Designing a nanobody against a bacterial DtxR-type helix-turn-helix protein

This site, on a bacterial HTH dtxR-type domain-containing protein, poses a problem of mixed chemistry. A proline-containing loop and neighboring aromatic rings offer nonpolar surface, but they lie among threonines and charged side chains, so a binder has to cover the greasy parts without stranding polar groups away from water.

The target sequence is: MNNNSTTESSENYLETILMLSKRLPVVRSVDIANELDFKKSSVSIAMKNLREKDYITVTDAGFIYLTDAGRRIAEMIYERHEFLSAWLVSLGVDEETATEDACKIEHVISKDSFEAIKNFVRNS

The starting nanobody (VHH) is: QLQLVESGGGLVQAGGSMRLSCAASGSLADYRMGWHRQAPGKQRELVAAIRDDNTLYDDSVKGRFTISRDNTKNTVYLQMNSLKVEDTAVYYCARYDAEPYGREYWGQGTQVTVSS

The predicted pose of the binder on its target:
Amino acid sequence: MNNNSTTESSENYLETILMLSKRLPVVRSVDIANELDFKKSSVSIAMKNLREKDYITVTDAGFIYLTDAGRRIAEMIYERHEFLSAWLVSLGVDEETATEDACKIEHVISKDSFEAIKNFVRNS
Amino acid sequence: QLQLVESGGGLVQAGGSMRLSCAASGSLADYRMGWHRQAPGKQRELVAAIRDDNTLYDDSVKGRFTISRDNTKNTVYLQMNSLKVEDTAVYYCARYDAEPYGREYWGQGTQVTVSS
Repeated sequence: MNNNSTTESSENYLETILMLSKRLPVVRSVDIANELDFKKSSVSIAMKNLREKDYITVTDAGFIYLTDAGRRIAEMIYERHEFLSAWLVSLGVDEETATEDACKIEHVISKDSFEAIKNFVRNS
Repeated sequence: QLQLVESGGGLVQAGGSMRLSCAASGSLADYRMGWHRQAPGKQRELVAAIRDDNTLYDDSVKGRFTISRDNTKNTVYLQMNSLKVEDTAVYYCARYDAEPYGREYWGQGTQVTVSS
């Protein structure tokens, strides 16, 4: 039995909002639910939580935008995803596996560890 | 002051087609644009949106409706094919400004009525 309070939930939603905003003209809760294959009710609760934390705003039309604070978190996770995925491919991991593993690592790795890896790779 | 003027609505039989137009008094080039509709007794809902070449369609209209824009005419279109009675609504054009977040500008609407 799981609850919906996993430590990665907010980061996953914020990253998803950022990624959808790059390819959709507007982002709605239903777009997030479809992207993640989550129940609409679960996404609605999560959006309320993110709005209360001031990570997103929601317009009268139901459009979701990242605040500066939410964008910083989303961009951090997105950077980790892109860097880790590309790094794993450069090490010889196939693209599908590299993407899957980057998705797992990006939420659990500490900032210090990620920066250390990034600096090592850039200086190599 | 921005003005959005919808046109092209009217009566059409189910299975038919109709094209709506939204003419703007100013440039639309860098803006998000969309069509919404409001059926009697229901809330206004998004039908389609466009930004540059990116589009979004509500699931109820995917494959039947197409949003497009004409860069030279400051005009956004909604091509509606295979119309159903449940598409009957007042259709509104909107512009969504990114600054400040959440500001929406609306036209007056055009009635679309689909008869069986």

Numbering runs sequentially along each chain and follows no antibody scheme. All structures and binding effects here are computed, and none has been measured. Each trial alters the parent sequence, meaning the best design so far.

At the start, the binder's Arg32, Ala49, Arg51 and Leu56 gather around target Pro25. Binder Leu46 and Tyr96 rest against target Phe63, and binder Asp58 forms a salt bridge with target Arg28.

Trial 1 is Gly102Pro + Glu104Leu, both in CDR3. Gly102 has no steady contact, while Glu104 hydrogen-bonds to target Thr59. Predicted binding is far worse than that of the parent sequence, which stays. No reliable pose emerges. Leucine cannot replace the hydrogen bond, a plausible cost, though this trial alone cannot separate the substitutions.

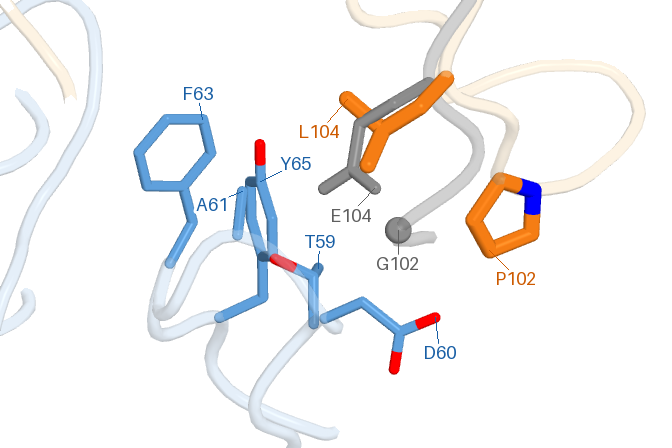
Gly102Pro + Glu104Leu laid onto the earlier pose, with old side chains gray, new ones orange, and target residues including Thr59 and Tyr65 blue. Only one of the repeated predictions is pictured each time, with dashes for its possible hydrogen bonds; the text follows the consensus of the predictions, so the two can differ.

Trial 2 is Arg32Met + Ala98Val. Arg32 in CDR1 hydrogen-bonds to the backbone of target Pro25, and Ala98 in CDR3 has no lasting partner. The modelled interaction is stronger, and this becomes the parent sequence. Met32 lies against target Pro25, Val26 and Phe63, while binder Val98 and Pro100 reach target Tyr65. Added nonpolar contact probably outweighs the loss of the hydrogen bond and of binder Tyr96's contact with target Val26.

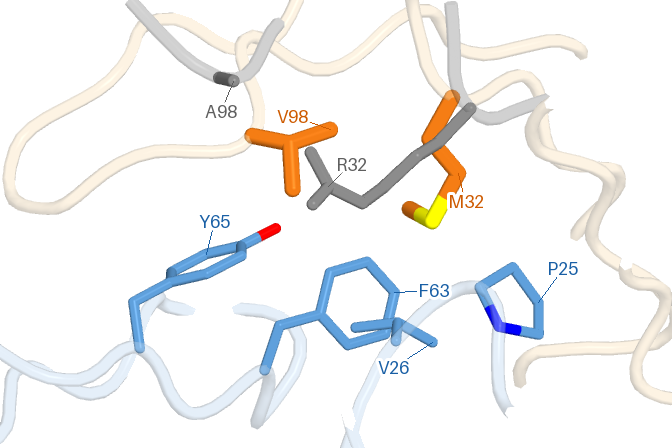
Arg32Met + Ala98Val with target Pro25, Val26, Phe63 and Tyr65.

Trial 3 is Ala49Phe + Glu99Leu. Ala49 in CDR2 sits against target Pro25, and Glu99 in CDR3 grazes target Tyr65. The complex is predicted to be much less tight, so both are dropped. The variant cannot be placed with confidence. A phenyl ring may not fit where a methyl group already meets the proline.

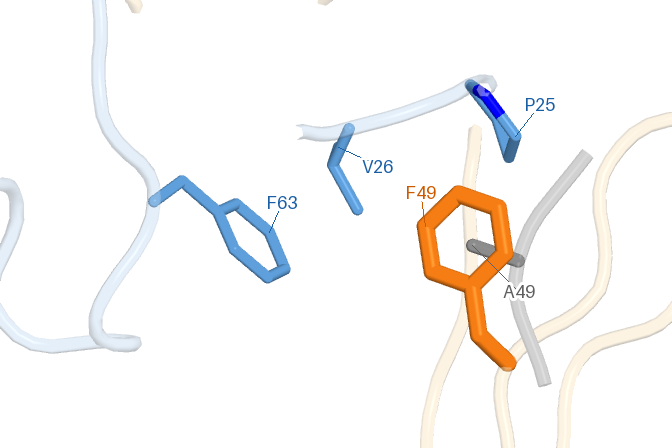
Ala49Phe with target Pro25, Val26 and Phe63.

Trial 4 is Asn54Val + Tyr96Leu. Asn54 in CDR2 touches target Arg23 and Leu24, and Tyr96 in CDR3 leans on target Phe63. The pair greatly hinders computed binding and is not kept. There is no dependable structure to inspect, but losing a contact between aromatic rings is one possible cause.

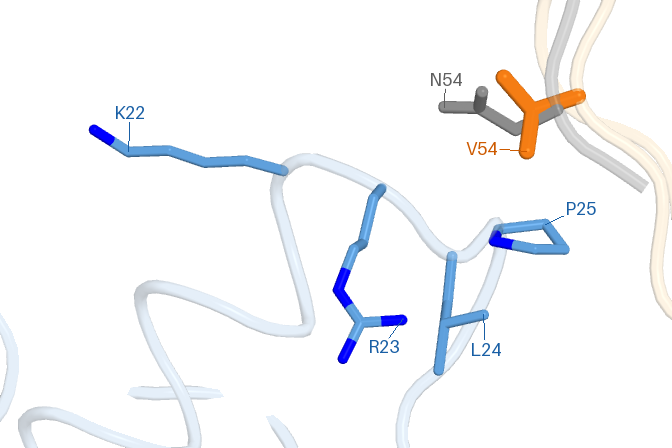
Asn54Val with target Lys22, Arg23, Leu24 and Pro25.

Trial 5 is Tyr96Leu + Tyr101Ser. Tyr96 contacts target Phe63, while Tyr101, also in CDR3, hydrogen-bonds to target Asp54 and touches target Thr57. With these installed, the nanobody is expected to be a far inferior binder, and the parent sequence stands. Again the pose is unresolved. Two large setbacks sharing Tyr96Leu suggest that this ring matters, although neither isolates it.

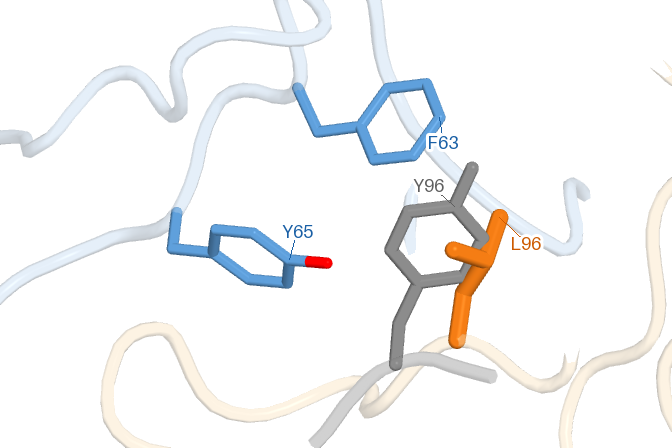
Tyr96Leu with target Phe63 and Tyr65.

Trial 6 is Thr55Ser + Val98Ala. Thr55 in CDR2 only brushes target Pro25, and Val98 rests on target Tyr65. The variant is predicted to be better able to bind and becomes the parent sequence. Both smaller residues keep those contacts. Binder Tyr101 gains a backbone hydrogen bond to target Thr57 and contact with target Thr67. However, binder Ala49 leaves target Pro25, binder Arg51 loses its bonds to target Ser21 and Leu24, and binder Glu104 approaches the like-charged target Asp60. These mixed changes do not clearly explain the gain.

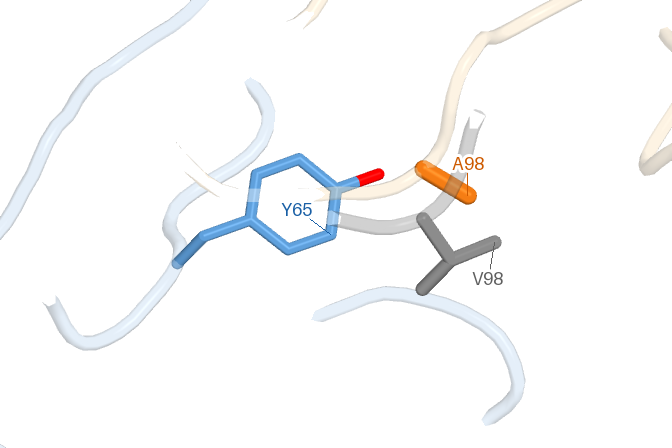
Val98Ala with target Tyr65.

Trial 7 is Met32Trp + Glu99Ile. Met32 spans target Pro25, Val26 and Phe63, while Glu99 hardly reaches target Tyr65. Computed binding is far worse, and the parent sequence is retained. No convincing pose is found. The rigid indole may be too bulky for a space that accepts flexible methionine, though both trials that replace Glu99 fare badly, so that loss could also matter.

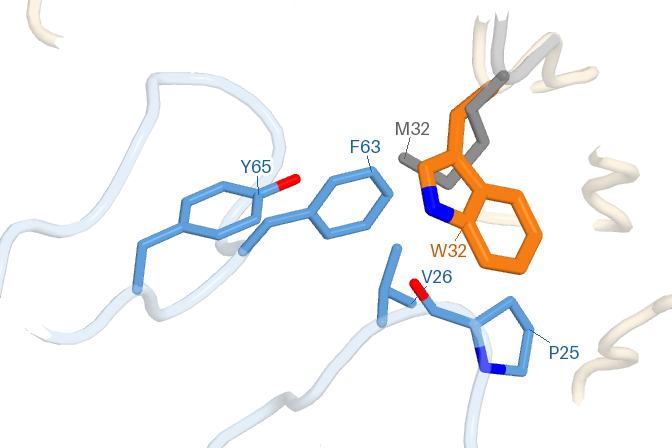
Met32Trp laid onto the earlier pose, with target Pro25, Val26, Phe63 and Tyr65.

Trial 8 is Asn54Gly + Glu104Asp. Asn54 now touches target Pro25. Glu104 hydrogen-bonds to target Thr59 and lies against it and target Ala61, near target Asp60. The modelled interaction is weaker, so neither is carried forward. Gly54 has no steady contact, and Asp104 keeps the hydrogen bond but loses the packing. The binder picks up contacts elsewhere with target Asp60, Ala61 and Phe63, while giving up others with Pro25, Thr57 and Tyr65. Both replacements may simply be too short.

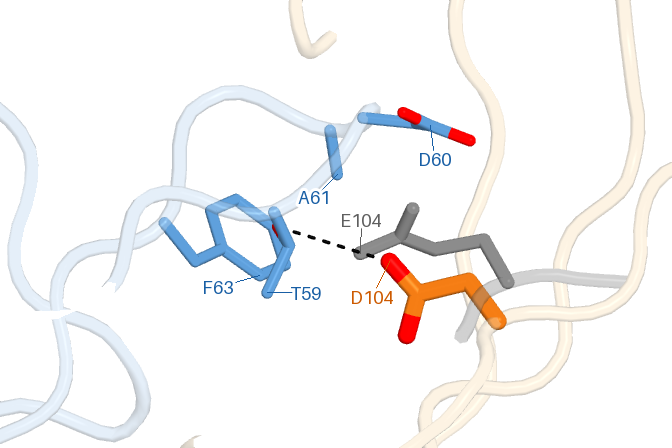
Glu104Asp with target Thr59, Asp60, Ala61 and Phe63.

Trial 9 is Met32Ala + Gly102Pro. Met32 covers target Pro25, Val26 and Phe63, and Gly102 skims target Thr59. The complex is predicted to be tighter, making this the parent sequence. Ala32 keeps only Pro25, but binder Ala49, Asn54 and Tyr96 regain target Pro25, Arg23 and Val26, respectively. Pro102 meets target Tyr65 as binder Pro100 withdraws, and binder Tyr101 loses its bond to target Asp54. Alanine may let its neighbors settle closer, and proline may stiffen CDR3. Since proline is acceptable here, Glu104Leu looks the likelier culprit in trial 1.

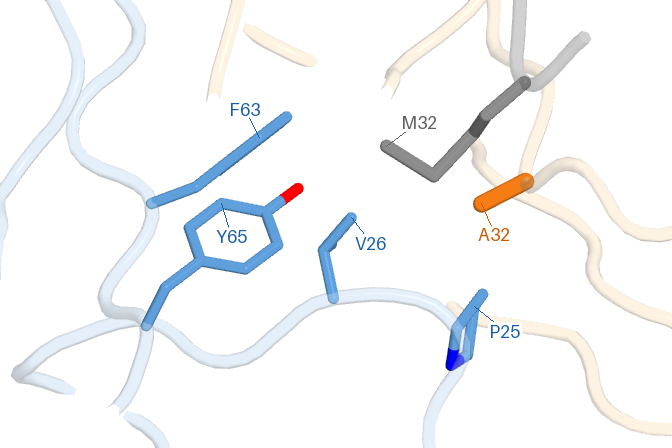
Met32Ala with target Pro25, Val26, Phe63 and Tyr65.

Trial 10 is Arg51Ala + Ala98Phe. Arg51 in CDR2 lies along target Pro25, and Ala98 touches target Tyr65. Together they severely hinder predicted binding and are discarded. With no trustworthy pose, one can only suppose that removing arginine uncovers the proline, that phenylalanine crowds the tyrosine, or both.

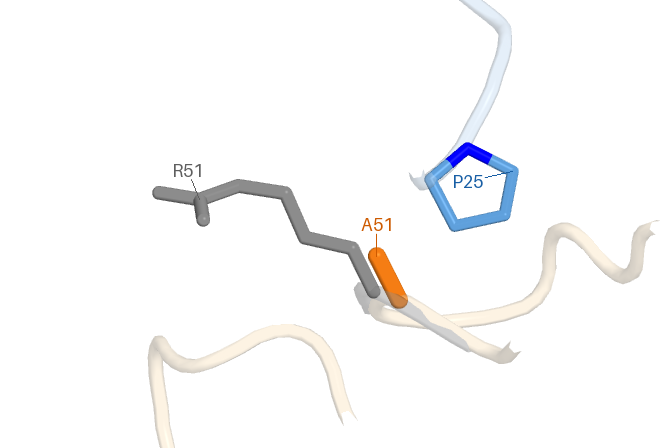
Arg51Ala with target Pro25.

Trial 11 is Asn54Gly + Leu56Tyr, both in CDR2. Asn54 contacts target Arg23, and Leu56 contacts target Pro25. The result is expected to be a much poorer binder, leaving the parent sequence unchanged. Its placement is uncertain. Glycine offers no side chain for packing, and tyrosine may be too large for leucine's spot.

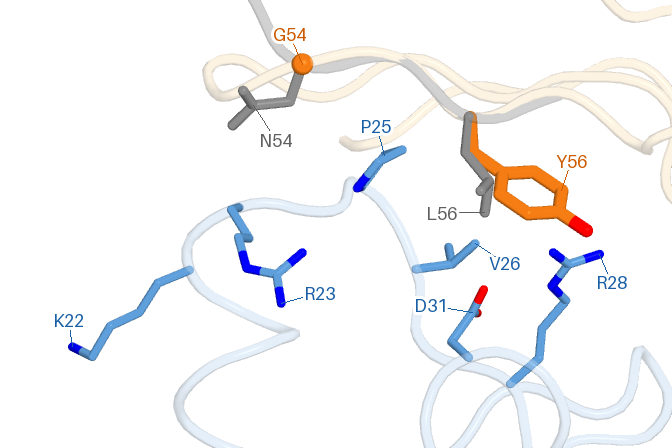
Asn54Gly + Leu56Tyr laid onto the earlier pose, with target Arg23, Pro25, Arg28 and Asp31.

Trial 12 is Asn54Leu + Ala98Val. Asn54 meets target Arg23, and Ala98 meets target Tyr65. The variant is computed to be better able to bind and takes over as the parent sequence. Leu54 touches both target Arg23 and Leu24, Val98 stays on Tyr65, and binder Ala32 loses target Pro25. Leucine plausibly suits the hydrocarbon stretch of the arginine and the adjacent leucine. Valine at 54 may have lacked that reach in trial 4, or been masked by Tyr96Leu.

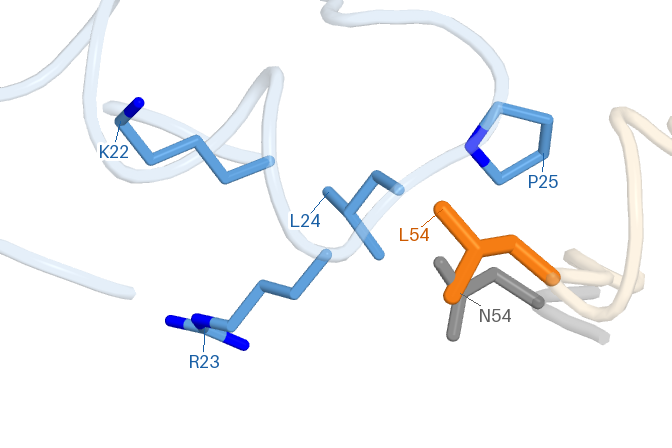
Asn54Leu with target Lys22, Arg23, Leu24 and Pro25.

Trial 13 is Val98Trp + Glu104Tyr. Val98 sits on target Tyr65, while Glu104 hydrogen-bonds to target Thr59 and touches it and target Ala61. Predicted binding is far worse than that of the parent sequence, which is kept. No clear binding mode appears. Large rings probably overfill one or both positions, in line with the phenylalanine of trial 10.

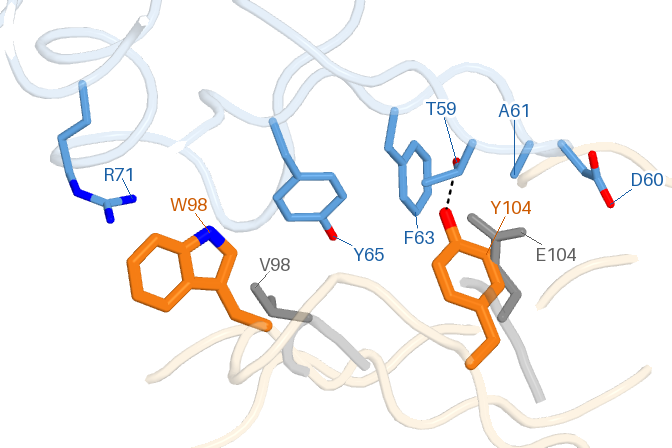
Val98Trp + Glu104Tyr with target Thr59, Ala61, Tyr65 and Arg71.

Trial 14 is Leu54Asn + Pro102Gln. Leu54 rests against target Arg23 and Leu24, and Pro102 against target Tyr65. Carrying these, the binder forms a weaker modelled interaction, so they are set aside. Asn54 keeps only Arg23, while Gln102 retains Tyr65 and adds a hydrogen bond to target Thr57. That bond apparently cannot repay the loss of leucine's packing, proline's rigidity, or both.

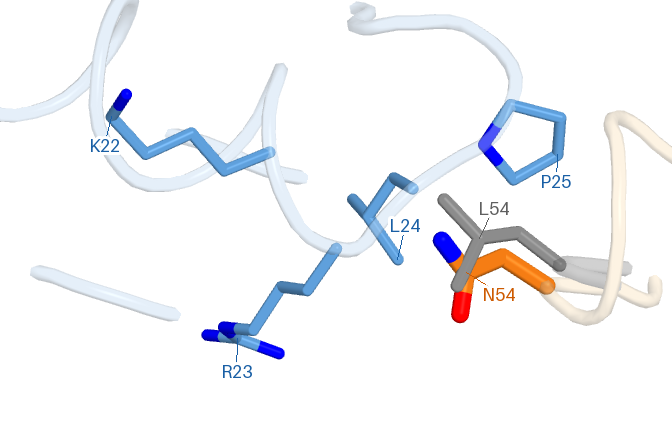
Leu54Asn with target Lys22, Arg23, Leu24 and Pro25.

Trial 15 is Tyr96Phe + Pro102Met. Tyr96 contacts target Val26 and Phe63, and Pro102 contacts target Tyr65. The complex is predicted to hold far less tightly, and the parent sequence remains. Phe96 keeps only Phe63. Met102 spreads over target Thr57, Thr59 and Tyr65, while binder Glu104 loses its packing against Thr59 and nears target Asp60. Binder Leu54 also reaches target Pro25. Methionine may displace the glutamate toward a repelling charge, but the missing tyrosine hydroxyl or a looser loop could equally contribute.

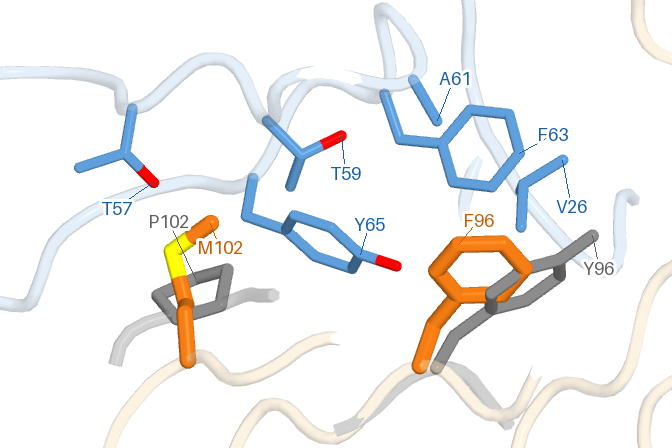
Tyr96Phe + Pro102Met with target Val26, Thr57, Thr59, Phe63 and Tyr65.

Trial 16 is Arg51Val + Leu56Tyr. Both original residues touch target Pro25, and Arg51 now hydrogen-bonds to the backbone of target Ser21, Leu24 and Pro25. The pair strongly hinders computed binding and is not adopted. No reliable complex results. Valine's side chain cannot donate those bonds, and Leu56Tyr also figures in trial 11, so either could be responsible.

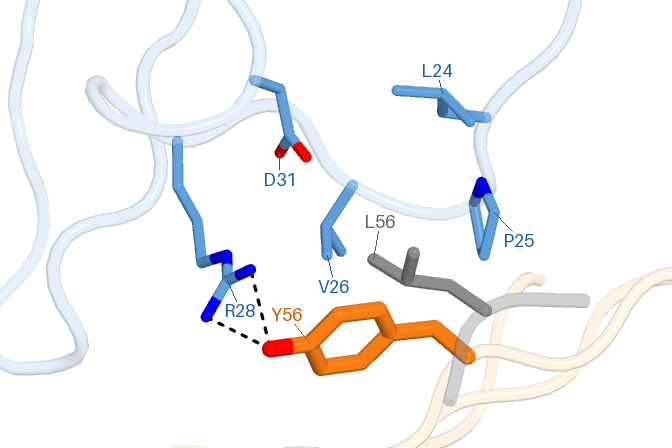
Leu56Tyr with target Leu24, Pro25, Val26, Arg28 and Asp31.

The best design overall comes from trial 12. It differs from the start by Arg32Ala + Asn54Leu + Thr55Ser + Ala98Val + Gly102Pro and is predicted to bind far better, with a confidently modelled interface.

Its sequence is: QLQLVESGGGLVQAGGSMRLSCAASGSLADYAMGWHRQAPGKQRELVAAIRDDLSLYDDSVKGRFTISRDNTKNTVYLQMNSLKVEDTAVYYCARYDVEPYPREYWGQGTQVTVSS

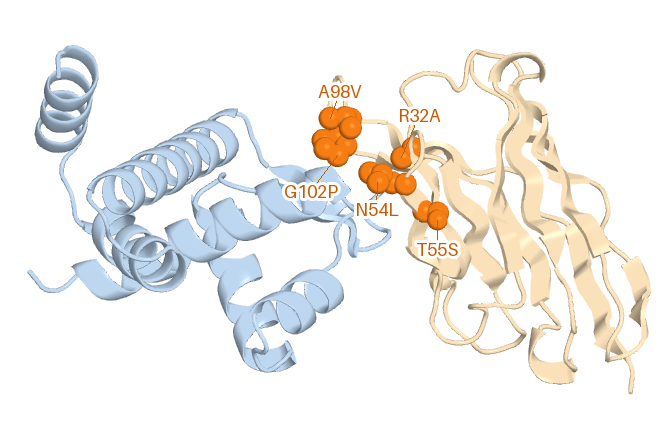
The whole final complex, with the target pale blue, the binder pale orange and side chains that differ from the start as orange spheres.

Because substitutions come in pairs, preferences at single positions are inferences. Around the target's Pro25 loop, the predictions favor a binder with arginine at 51 to bond to the backbone, a small Ala49, and leucines at 54 and 56 for nonpolar cover. Alanine suffices at 32. Against target Phe63 they favor framework Leu46 and a tyrosine at 96, and against target Tyr65, alanine or valine at 98 with proline at 102. Glutamate appears to suit 104 because it both hydrogen-bonds to target Thr59 and reaches target Ala61.

The predictions disfavor replacing binder Arg51, Tyr96 or Glu104, cutting 54 down to glycine, and possibly making Glu99 hydrophobic. Most consistently, they disfavor variants with new aromatic bulk at binder positions 32, 49, 56, 98 or 104, and favor modest aliphatic side chains fitted around the polar anchors Arg51 and Glu104.